User: What surface does this nanobody cover on its target, the LPS-assembly lipoprotein from Thalassovita?

Target: MWLSKRRNFLALISAVALTGCGFTPVYAPGGAGAQLQGAVFATDPTTRDEQLLVQQLESRLGRATTARYLLDYQLEVSQQRMAVLESNTTARFNLIGEVKYQLKDADTEATLFTGSARQFTGYSTTGTTAATISSERDARARLSVILADQIVAQLLLNTADLGL

Starting nanobody: QVKLEESGGGSVQAGGSLRLSCAASGHIPSGYNMGWFRQVPGKEREGVARIHLSRGVTWYADSVRDRFTISQDNAKNTVYLQMNSLKLEDTAIYYCTLYSRKPFGGKSKPDVWGQGTQVTVSS

Co-folded model of the target and the binder:
């Protein structure tokens, strides 16, 4: 008797789940992910930070062969001293990354979506010069990856605003 | 400084094919694009196709998508426009173009223009 009630309850939950859709899954046919895959041409990178940003964008969205959308971006990375020792020597830096971007129709160049992201990473200067250089490089790489992933997430989450 | 020379224009019946060529003389910096515009008499010039020379990414106007193919031969510093399934409305002067500017869209204006080559499609 309790098994038949569990089966009926599970059947009701399944029926509600099947009827509870008002949105398209991101990577389903006709979803935003499917329409963006291999179709986005990101602006040519001019710095190492931008190269890493574009690499991660292409890892997530696919490399374009024929551009249907253009992705213009302005990436700024700055440093902020976070810990200063009694010797007036900086022991840590924050890297602050800001990206503003536009997704455009490749034919008309009309803006389809505008967004931005801001993130932070940090690194230590308390090692050797070589260790400090390596730590900064790794922090910049992490920052570029995080910003790229946020751009992709924003594009995928805003399917209705993209007109896709 | 860079000069563009088109060739391959002419007359063809509707449904036919033509291949345009554009040779660039001089050095083309990294990140530049080449492409094709066309001008129907009495109308503004419109973008037809573009190729990013170093990345190989292409763009096509909707009116020619799936009928025209842009390609390149980097060894000869040359781009090609293969025009298939030609229609009467494809009749125009076709210009080879060079771009130093972004974005890579159809409305971006070229920095260098070729002399143009006539393409005439008849029924």
């Amino acid at each position: 008797m309790w098994l038949s009630k569990r089966r009926n309850f599970l059947a009701l939950i399944s029926a509600v789940a099947l009827t509870g859709c008002g949105f398209t899954p991101v990577y389903a046919p006709g979803g935003a992910g499917a329409q963006l895959q291999g179709a986005v041409f990101a602006t040519d990178p001019t710095t190492r930070d931008e190269q890493l940003l574009v690499q991660q964008l292409e890892s997530r969205l696919g490399r374009a062969t024929t551009a249907r959308y253009l992705l213009d971006y302005q990436l700024e990375v700055s440093q902020q001293r976070m810990a200063v020792l009694e010797s007036n020597t900086t022991a840590r830096f924050n890297l602050i990354g800001e990206v503003k971007y536009q997704l455009k129709d490749a034919d008309t160049e009309a803006t389809l979506f505008t967004g931005s992201a801001r993130q932070f990473t940090g690194y230590s200067t308390t090692g050797t010069t070589a260790a400090t250089i390596s730590s900064e490089r790794d922090a910049r790489a992490r920052l570029s990856v995080i910003l790229a992933d946020q751009i992709v997430a924003q594009l995928l989450l805003n399917t209705a605003d993209l007109g896709l | 400084q860079v000069k563009l020379e088109e060739s391959g224009g002419g007359s063809v019946q509707a449904g036919g094919s033509l291949r345009l060529s554009c040779a660039a003389s001089g050095h083309i910096p990294s990140g530049y694009n080449m492409g094709w515009f066309r001008q129907v008499p009495g109308k503004e010039r419109e973008g037809v196709a573009r190729i990013h020379l170093s990345r190989g990414v292409t763009w096509y106007a909707d009116s020619v998508r799936d009928r025209f193919t842009i390609s390149q031969d980097n060894a000869k510093n040359t781009v090609y426009l293969q025009m298939n399934s030609l229609k009467l409305e494809d009749t125009a002067i076709y210009y080879c173009t060079l771009y130093s500017r972004k974005p890579f869209g159809g409305k971006s204006k070229p920095d260098v223009w070729g002399q143009g080559t006539q393409v005439t499609v008849s029924s």

Model: It covers strand residues around the target's Phe41, the nearby acids Asp44 and Glu58, and loops at Ala64 to Arg68 and Ala106 to Glu109, mainly using CDR2 and CDR3. Numbering is sequential along each chain, not by an antibody scheme. All structures and binding outcomes here are predictions, with no measurements behind them.

User: What does Lys102Ser do in CDR3?

Model: Predicted binding is essentially unchanged. Lysine rests against the target's Thr43 and Asp44 and hydrogen-bonds to the Asp44 backbone, while serine only grazes them and Phe41. Those contacts seem dispensable in this pose. The starting design remains the incumbent.

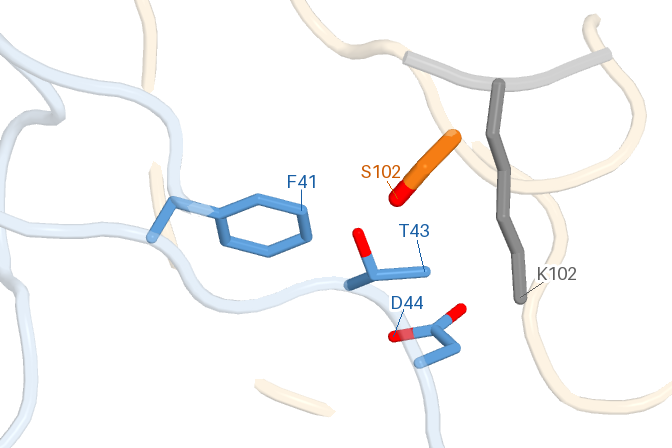
Lys102Ser beside target Phe41, Thr43 and Asp44, with the old side chain gray, the new one orange and target residues blue. The close-ups each come from a single predicted structure, whose polar contacts are dashed; the text follows the consensus of the predictions, so the two can differ.

User: And Lys102Pro?

Model: Predicted affinity falls, and no reliable pose emerges. Since serine gives up the same lysine contacts harmlessly, proline's constraint on the backbone is the likelier cause.

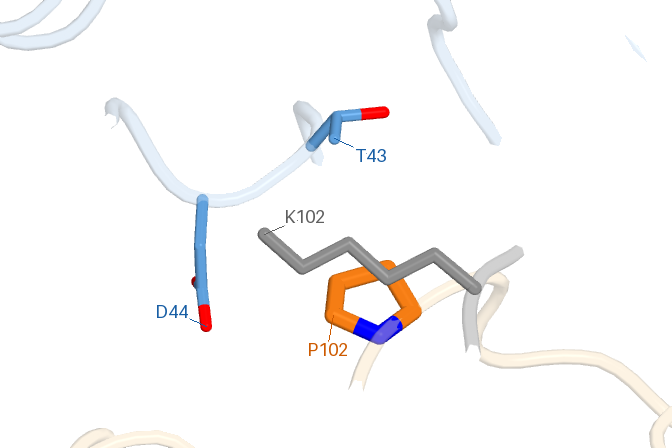
Lys102Pro near target Thr43 and Asp44.

User: How about Val57Trp/Pro103Arg, in CDR2 and CDR3?

Model: The pair is predicted to be very damaging, leaving the placement uncertain. Val57 nestles against the target's Phe41, Ala64 and Ala67, and Pro103 brushes its Glu109. Tryptophan may be too bulky, or losing proline may loosen the loop; the effects cannot be separated.

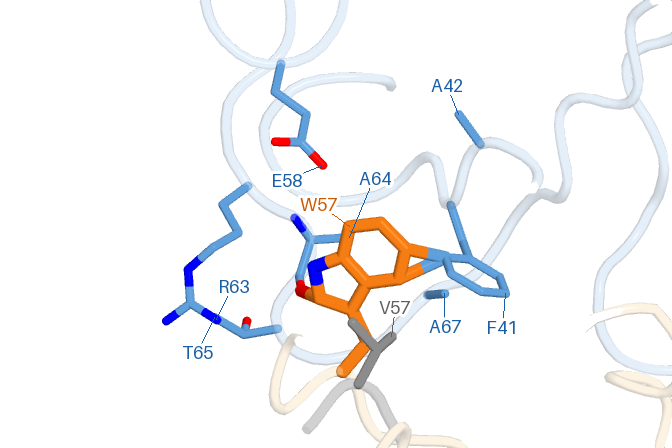
Val57Trp among target Phe41, Ala42, Glu58, Arg63, Ala64, Thr65 and Ala67.

User: What happens with Met34Val in CDR1?

Model: Predicted affinity rises, and this variant becomes the incumbent. Neither side chain steadily touches the target, but the pose shifts. The binder's Arg50 now hydrogen-bonds to the target's Ala106 backbone, and its Arg101 meets target Leu70 and forms a salt bridge with Asp72. Meanwhile, binder Trp59 loses its hydrogen bond to target Asp107, and binder Phe104 leaves target Phe41 and Ala67. The smaller side chain may act indirectly, by changing how the loops are supported.

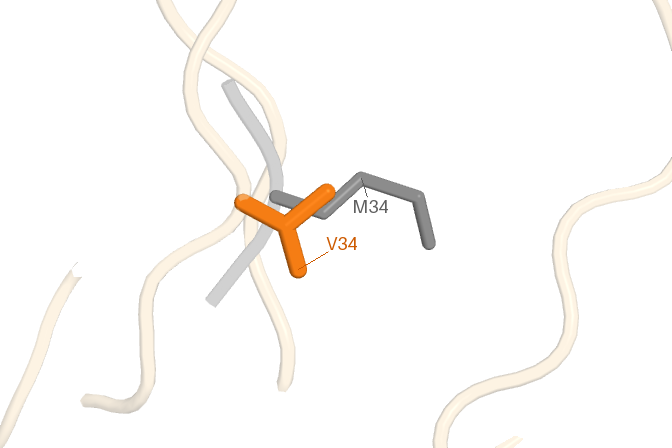
Met34Val, with no target residue close enough to draw.

User: What about Arg55Leu/Val57Ile in CDR2?

Model: The calculation strongly disfavors it and finds no dependable pose. Arg55 lies against the target's Phe41, hydrogen-bonds to the Ala42 backbone and forms salt bridges with Asp44 and Glu58. Leucine cannot supply those polar interactions, though isoleucine might also crowd Val57's spot beside target Phe41 and Ala64.

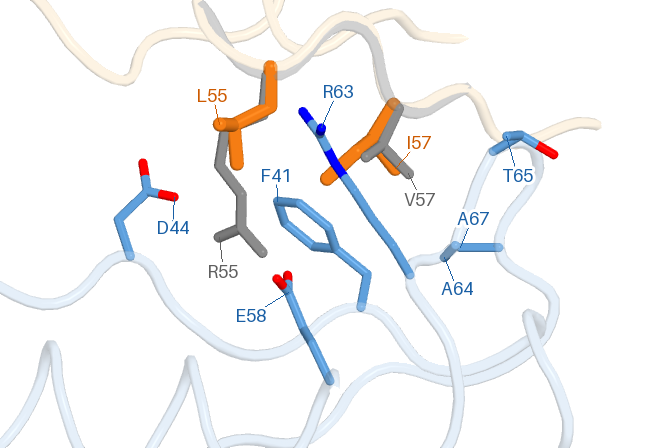
Arg55Leu/Val57Ile laid onto the incumbent's pose, near target Phe41, Asp44, Glu58, Arg63, Ala64, Thr65 and Ala67.

User: And Gly105Ala in CDR3?

Model: Predicted binding is greatly improved, making this the new incumbent. Glycine only skims the target's Gln102 and Lys104, whereas alanine's backbone hydrogen-bonds to that lysine. The binder's Pro103 settles against target Asp72, and its Phe104 gains a backbone hydrogen bond to Asp72 while leaving target Lys100. Alanine is less flexible than glycine, so it plausibly steadies the loop along these strands.

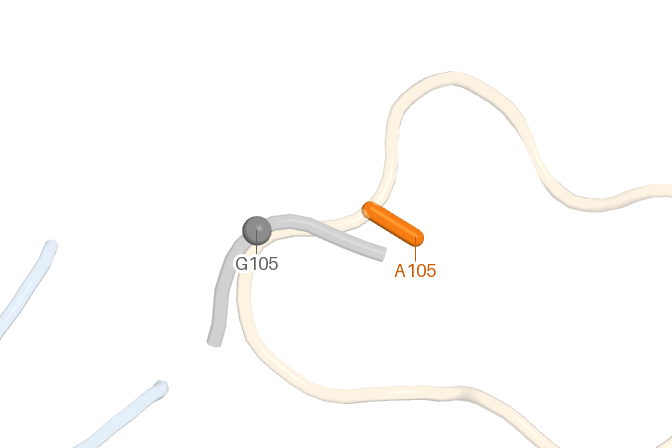
Gly105Ala, with no target residue near enough to be shown.

User: How does Arg101Tyr fare in the same loop?

Model: It is predicted to be tolerated, with no clear gain, so the incumbent stays. Arginine contacts the target's Leu70 and pairs with Asp72 and Glu109, but sits near the like-charged Lys104. Tyrosine lies against target Thr43, Leu70 and Asp72, hydrogen-bonding to Asp72 and Lys104. These gains may offset losing the salt bridges and binder Ala105's hydrogen bond.

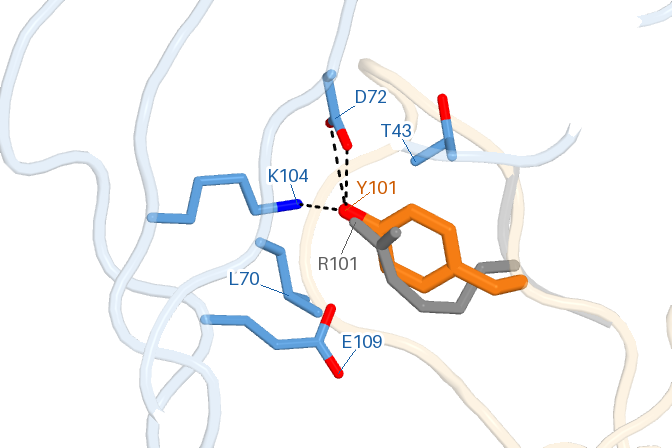
Arg101Tyr among target Thr43, Leu70, Asp72, Lys104 and Glu109.

User: What does Arg55Asn do?

Model: Predicted affinity falls sharply. Asparagine makes only glancing contact with the target's Phe41, Asp44 and Arg63, giving up both salt bridges and the bond to Ala42. Elsewhere, binder Phe104 regains target Lys100, and binder Arg65 slips off target Arg68. Polarity alone seems insufficient here: the acidic patch apparently needs arginine's reach and charge.

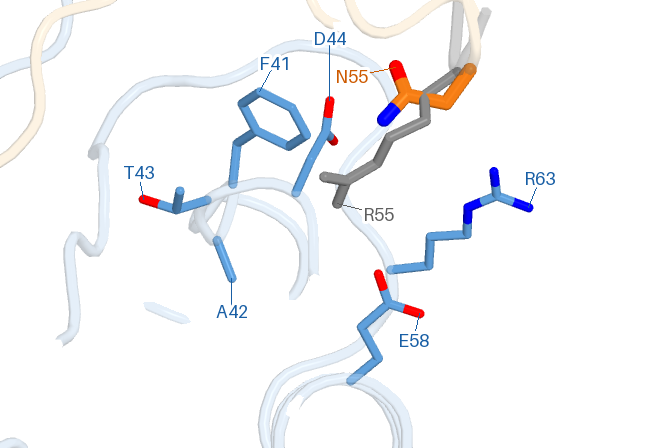
Arg55Asn beside target Phe41, Ala42, Thr43, Asp44, Glu58 and Arg63.

User: What about Lys102Ser on the current incumbent?

Model: Here it is predicted to be severely damaging, and the binder has no trustworthy placement. Lys102 now merely brushes the target's Asp72, so its contacts do not explain this. A mutation tolerated in the starting design need not stay tolerated once the loop sits differently.

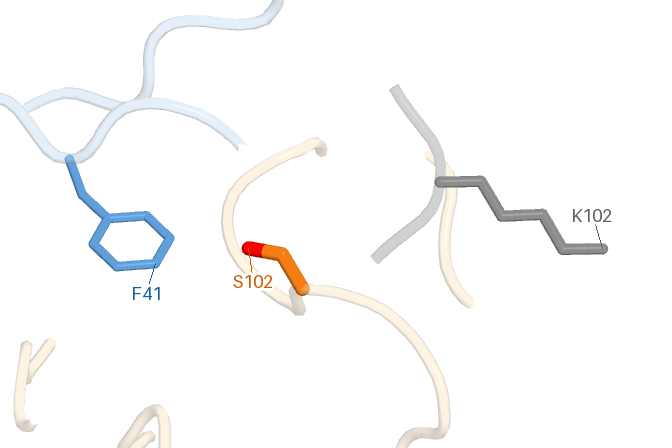
Lys102Ser laid onto the incumbent's pose, near target Phe41.

User: And Ser100Arg in CDR3?

Model: Predicted binding is about the same. Neither residue makes lasting contact with the target, so the added charge seems to find no partner. The mutation is not kept.

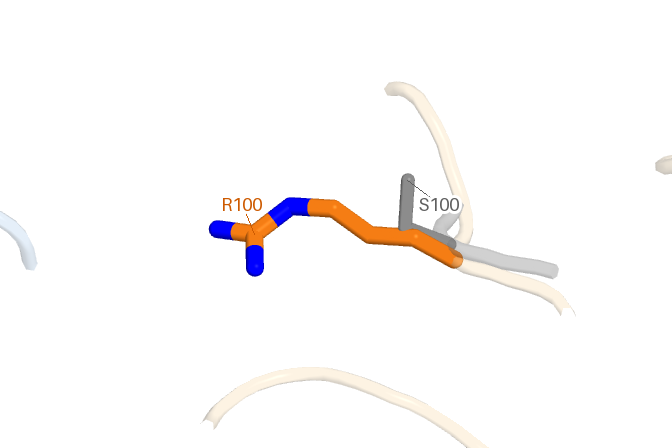
Ser100Arg, with no target residue within drawing range.

User: What if the two are combined as Ser100Arg/Arg101Tyr?

Model: The calculation neither favors nor disfavors the pair, and the incumbent stands. Binder Arg100 stays off the target, while its Tyr101 again trades salt bridges for packing and hydrogen bonds to target Asp72 and Lys104. Binder Trp59 gains contact with target Phe41 and Leu70, and binder Ala105 loses its hydrogen bond.

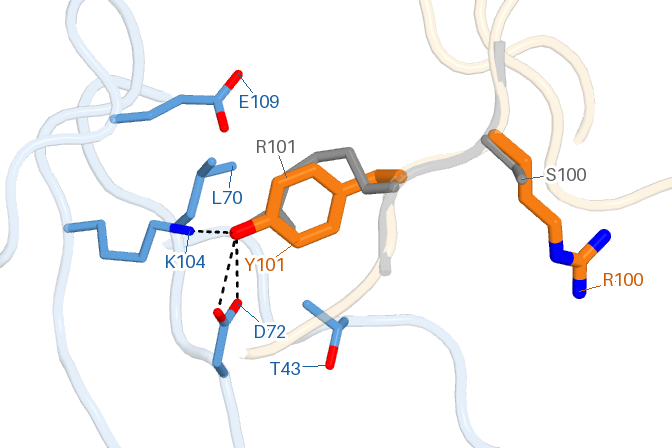
Ser100Arg/Arg101Tyr with target Thr43, Leu70, Asp72, Lys104 and Glu109.

User: How about Arg101Tyr/Lys102Ser?

Model: Predicted binding is greatly reduced, with no settled pose from which to read contacts. On this incumbent, tyrosine alone is tolerated and serine alone is damaging, which points to the loss of Lys102.

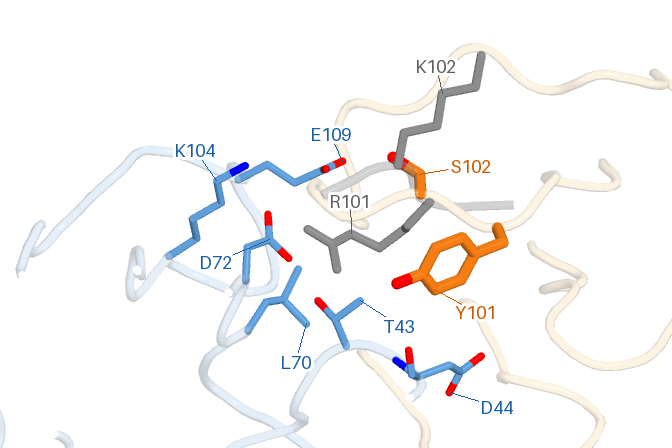
Arg101Tyr/Lys102Ser laid onto the incumbent's pose, near target Thr43, Asp44, Leu70, Asp72, Lys104 and Glu109.

User: And Arg101Val?

Model: It is heavily disfavored by the calculation. Valine scarcely reaches the target's Leu70 and Glu109, and both the salt bridges and binder Ala105's hydrogen bond disappear. Tyrosine loses these too but makes replacements, suggesting that the position needs a long side chain with a polar tip.

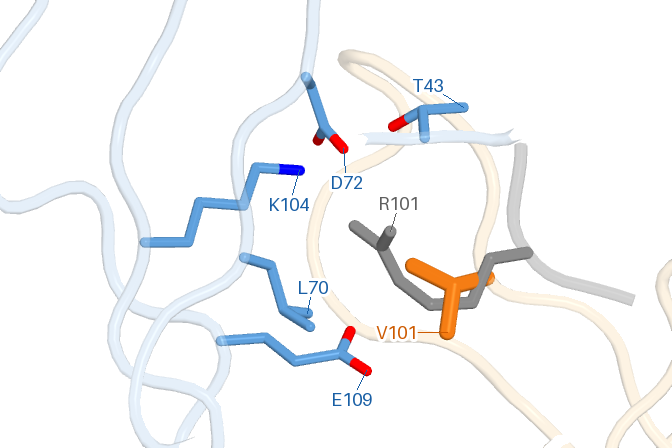
Arg101Val among target Thr43, Leu70, Asp72, Lys104 and Glu109.

User: What does Phe104Thr/Ala105Val do in CDR3?

Model: Predicted affinity falls steeply. The binder's Phe104 spreads across target Asp72, Tyr73, Gln74, Tyr101 and Gln102, whereas threonine hardly meets Asp72 and Lys104. Valine only skims target Gln102 and Lys104, and both positions lose their backbone hydrogen bonds. Binder Pro103 also leaves target Asp72, and binder Arg101 loses target Glu109. The missing ring is a plausible cause, but two β-branched residues could also distort the loop, and neither mutation is tested alone.

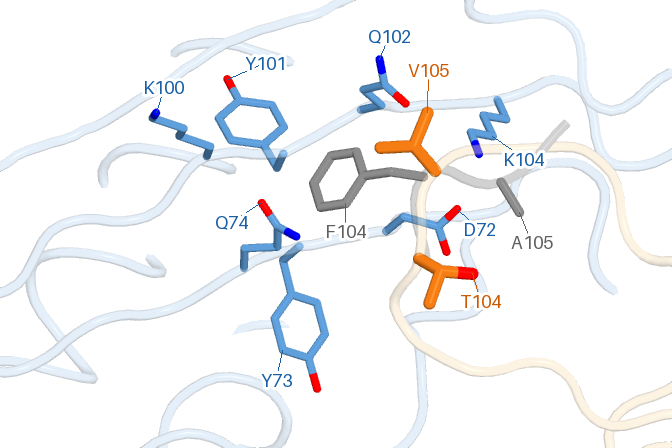
Phe104Thr/Ala105Val against target Asp72, Tyr73, Gln74, Lys100, Tyr101, Gln102 and Lys104.

User: And Asn33Ile/Arg101Tyr, in CDR1 and CDR3?

Model: This pair is predicted to be advantageous and becomes the incumbent. Binder position 33 has no steady target contact before or after. Its Tyr101 again replaces arginine's salt bridges with packing against target Thr43, Leu70 and Asp72 and hydrogen bonds to Asp72 and Lys104. Binder Trp59 gains target Leu70, while binder Ala105 loses its hydrogen bond. Since tyrosine alone is neutral, isoleucine appears to contribute, perhaps only alongside it, but the contacts do not show how.

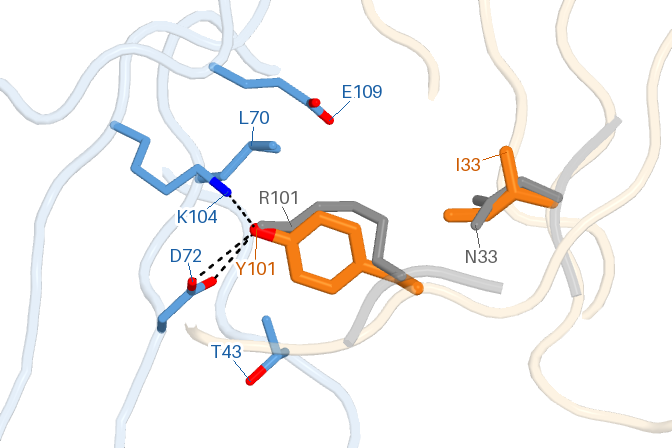
Asn33Ile/Arg101Tyr with target Thr43, Leu70, Asp72, Lys104 and Glu109.

User: Which design comes out best overall?

Model: The one carrying Asn33Ile/Met34Val/Arg101Tyr/Gly105Ala. Its predicted binding is greatly improved over the start, and its interface is modelled with confidence.

Final nanobody: QVKLEESGGGSVQAGGSLRLSCAASGHIPSGYIVGWFRQVPGKEREGVARIHLSRGVTWYADSVRDRFTISQDNAKNTVYLQMNSLKLEDTAIYYCTLYSYKPFAGKSKPDVWGQGTQVTVSS

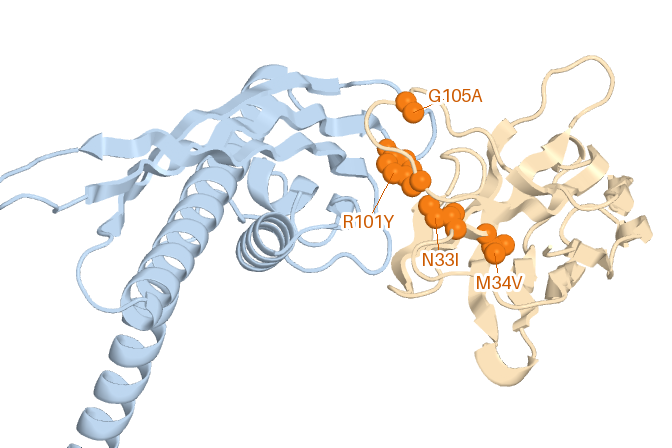
The whole final complex, with the target pale blue, the binder pale orange and side chains that differ from the start as orange spheres.

User: So what does this target want from a binder?

Model: In CDR2, the predictions favor a long, positive Arg55 reaching the target's Asp44 and Glu58. Binder His52, Val57 and Trp59 surround target Phe41, and binder Thr58 pairs its backbone with target Thr65 and Ala67, though none of these is varied alone.

In CDR3, they favor tyrosine or arginine at 101 beside target Leu70 and Asp72, and alanine over glycine at 105, with the aromatic Phe104 retained across the target's strands. In CDR1, Val34 and, together with Tyr101, Ile33 appear to help without steady target contact.

They disfavor short side chains at binder positions 55 and 101, proline at 102, and serine there once the loop has shifted. The pairs Val57Trp/Pro103Arg, Arg55Leu/Val57Ile and Phe104Thr/Ala105Val are also predicted to be damaging.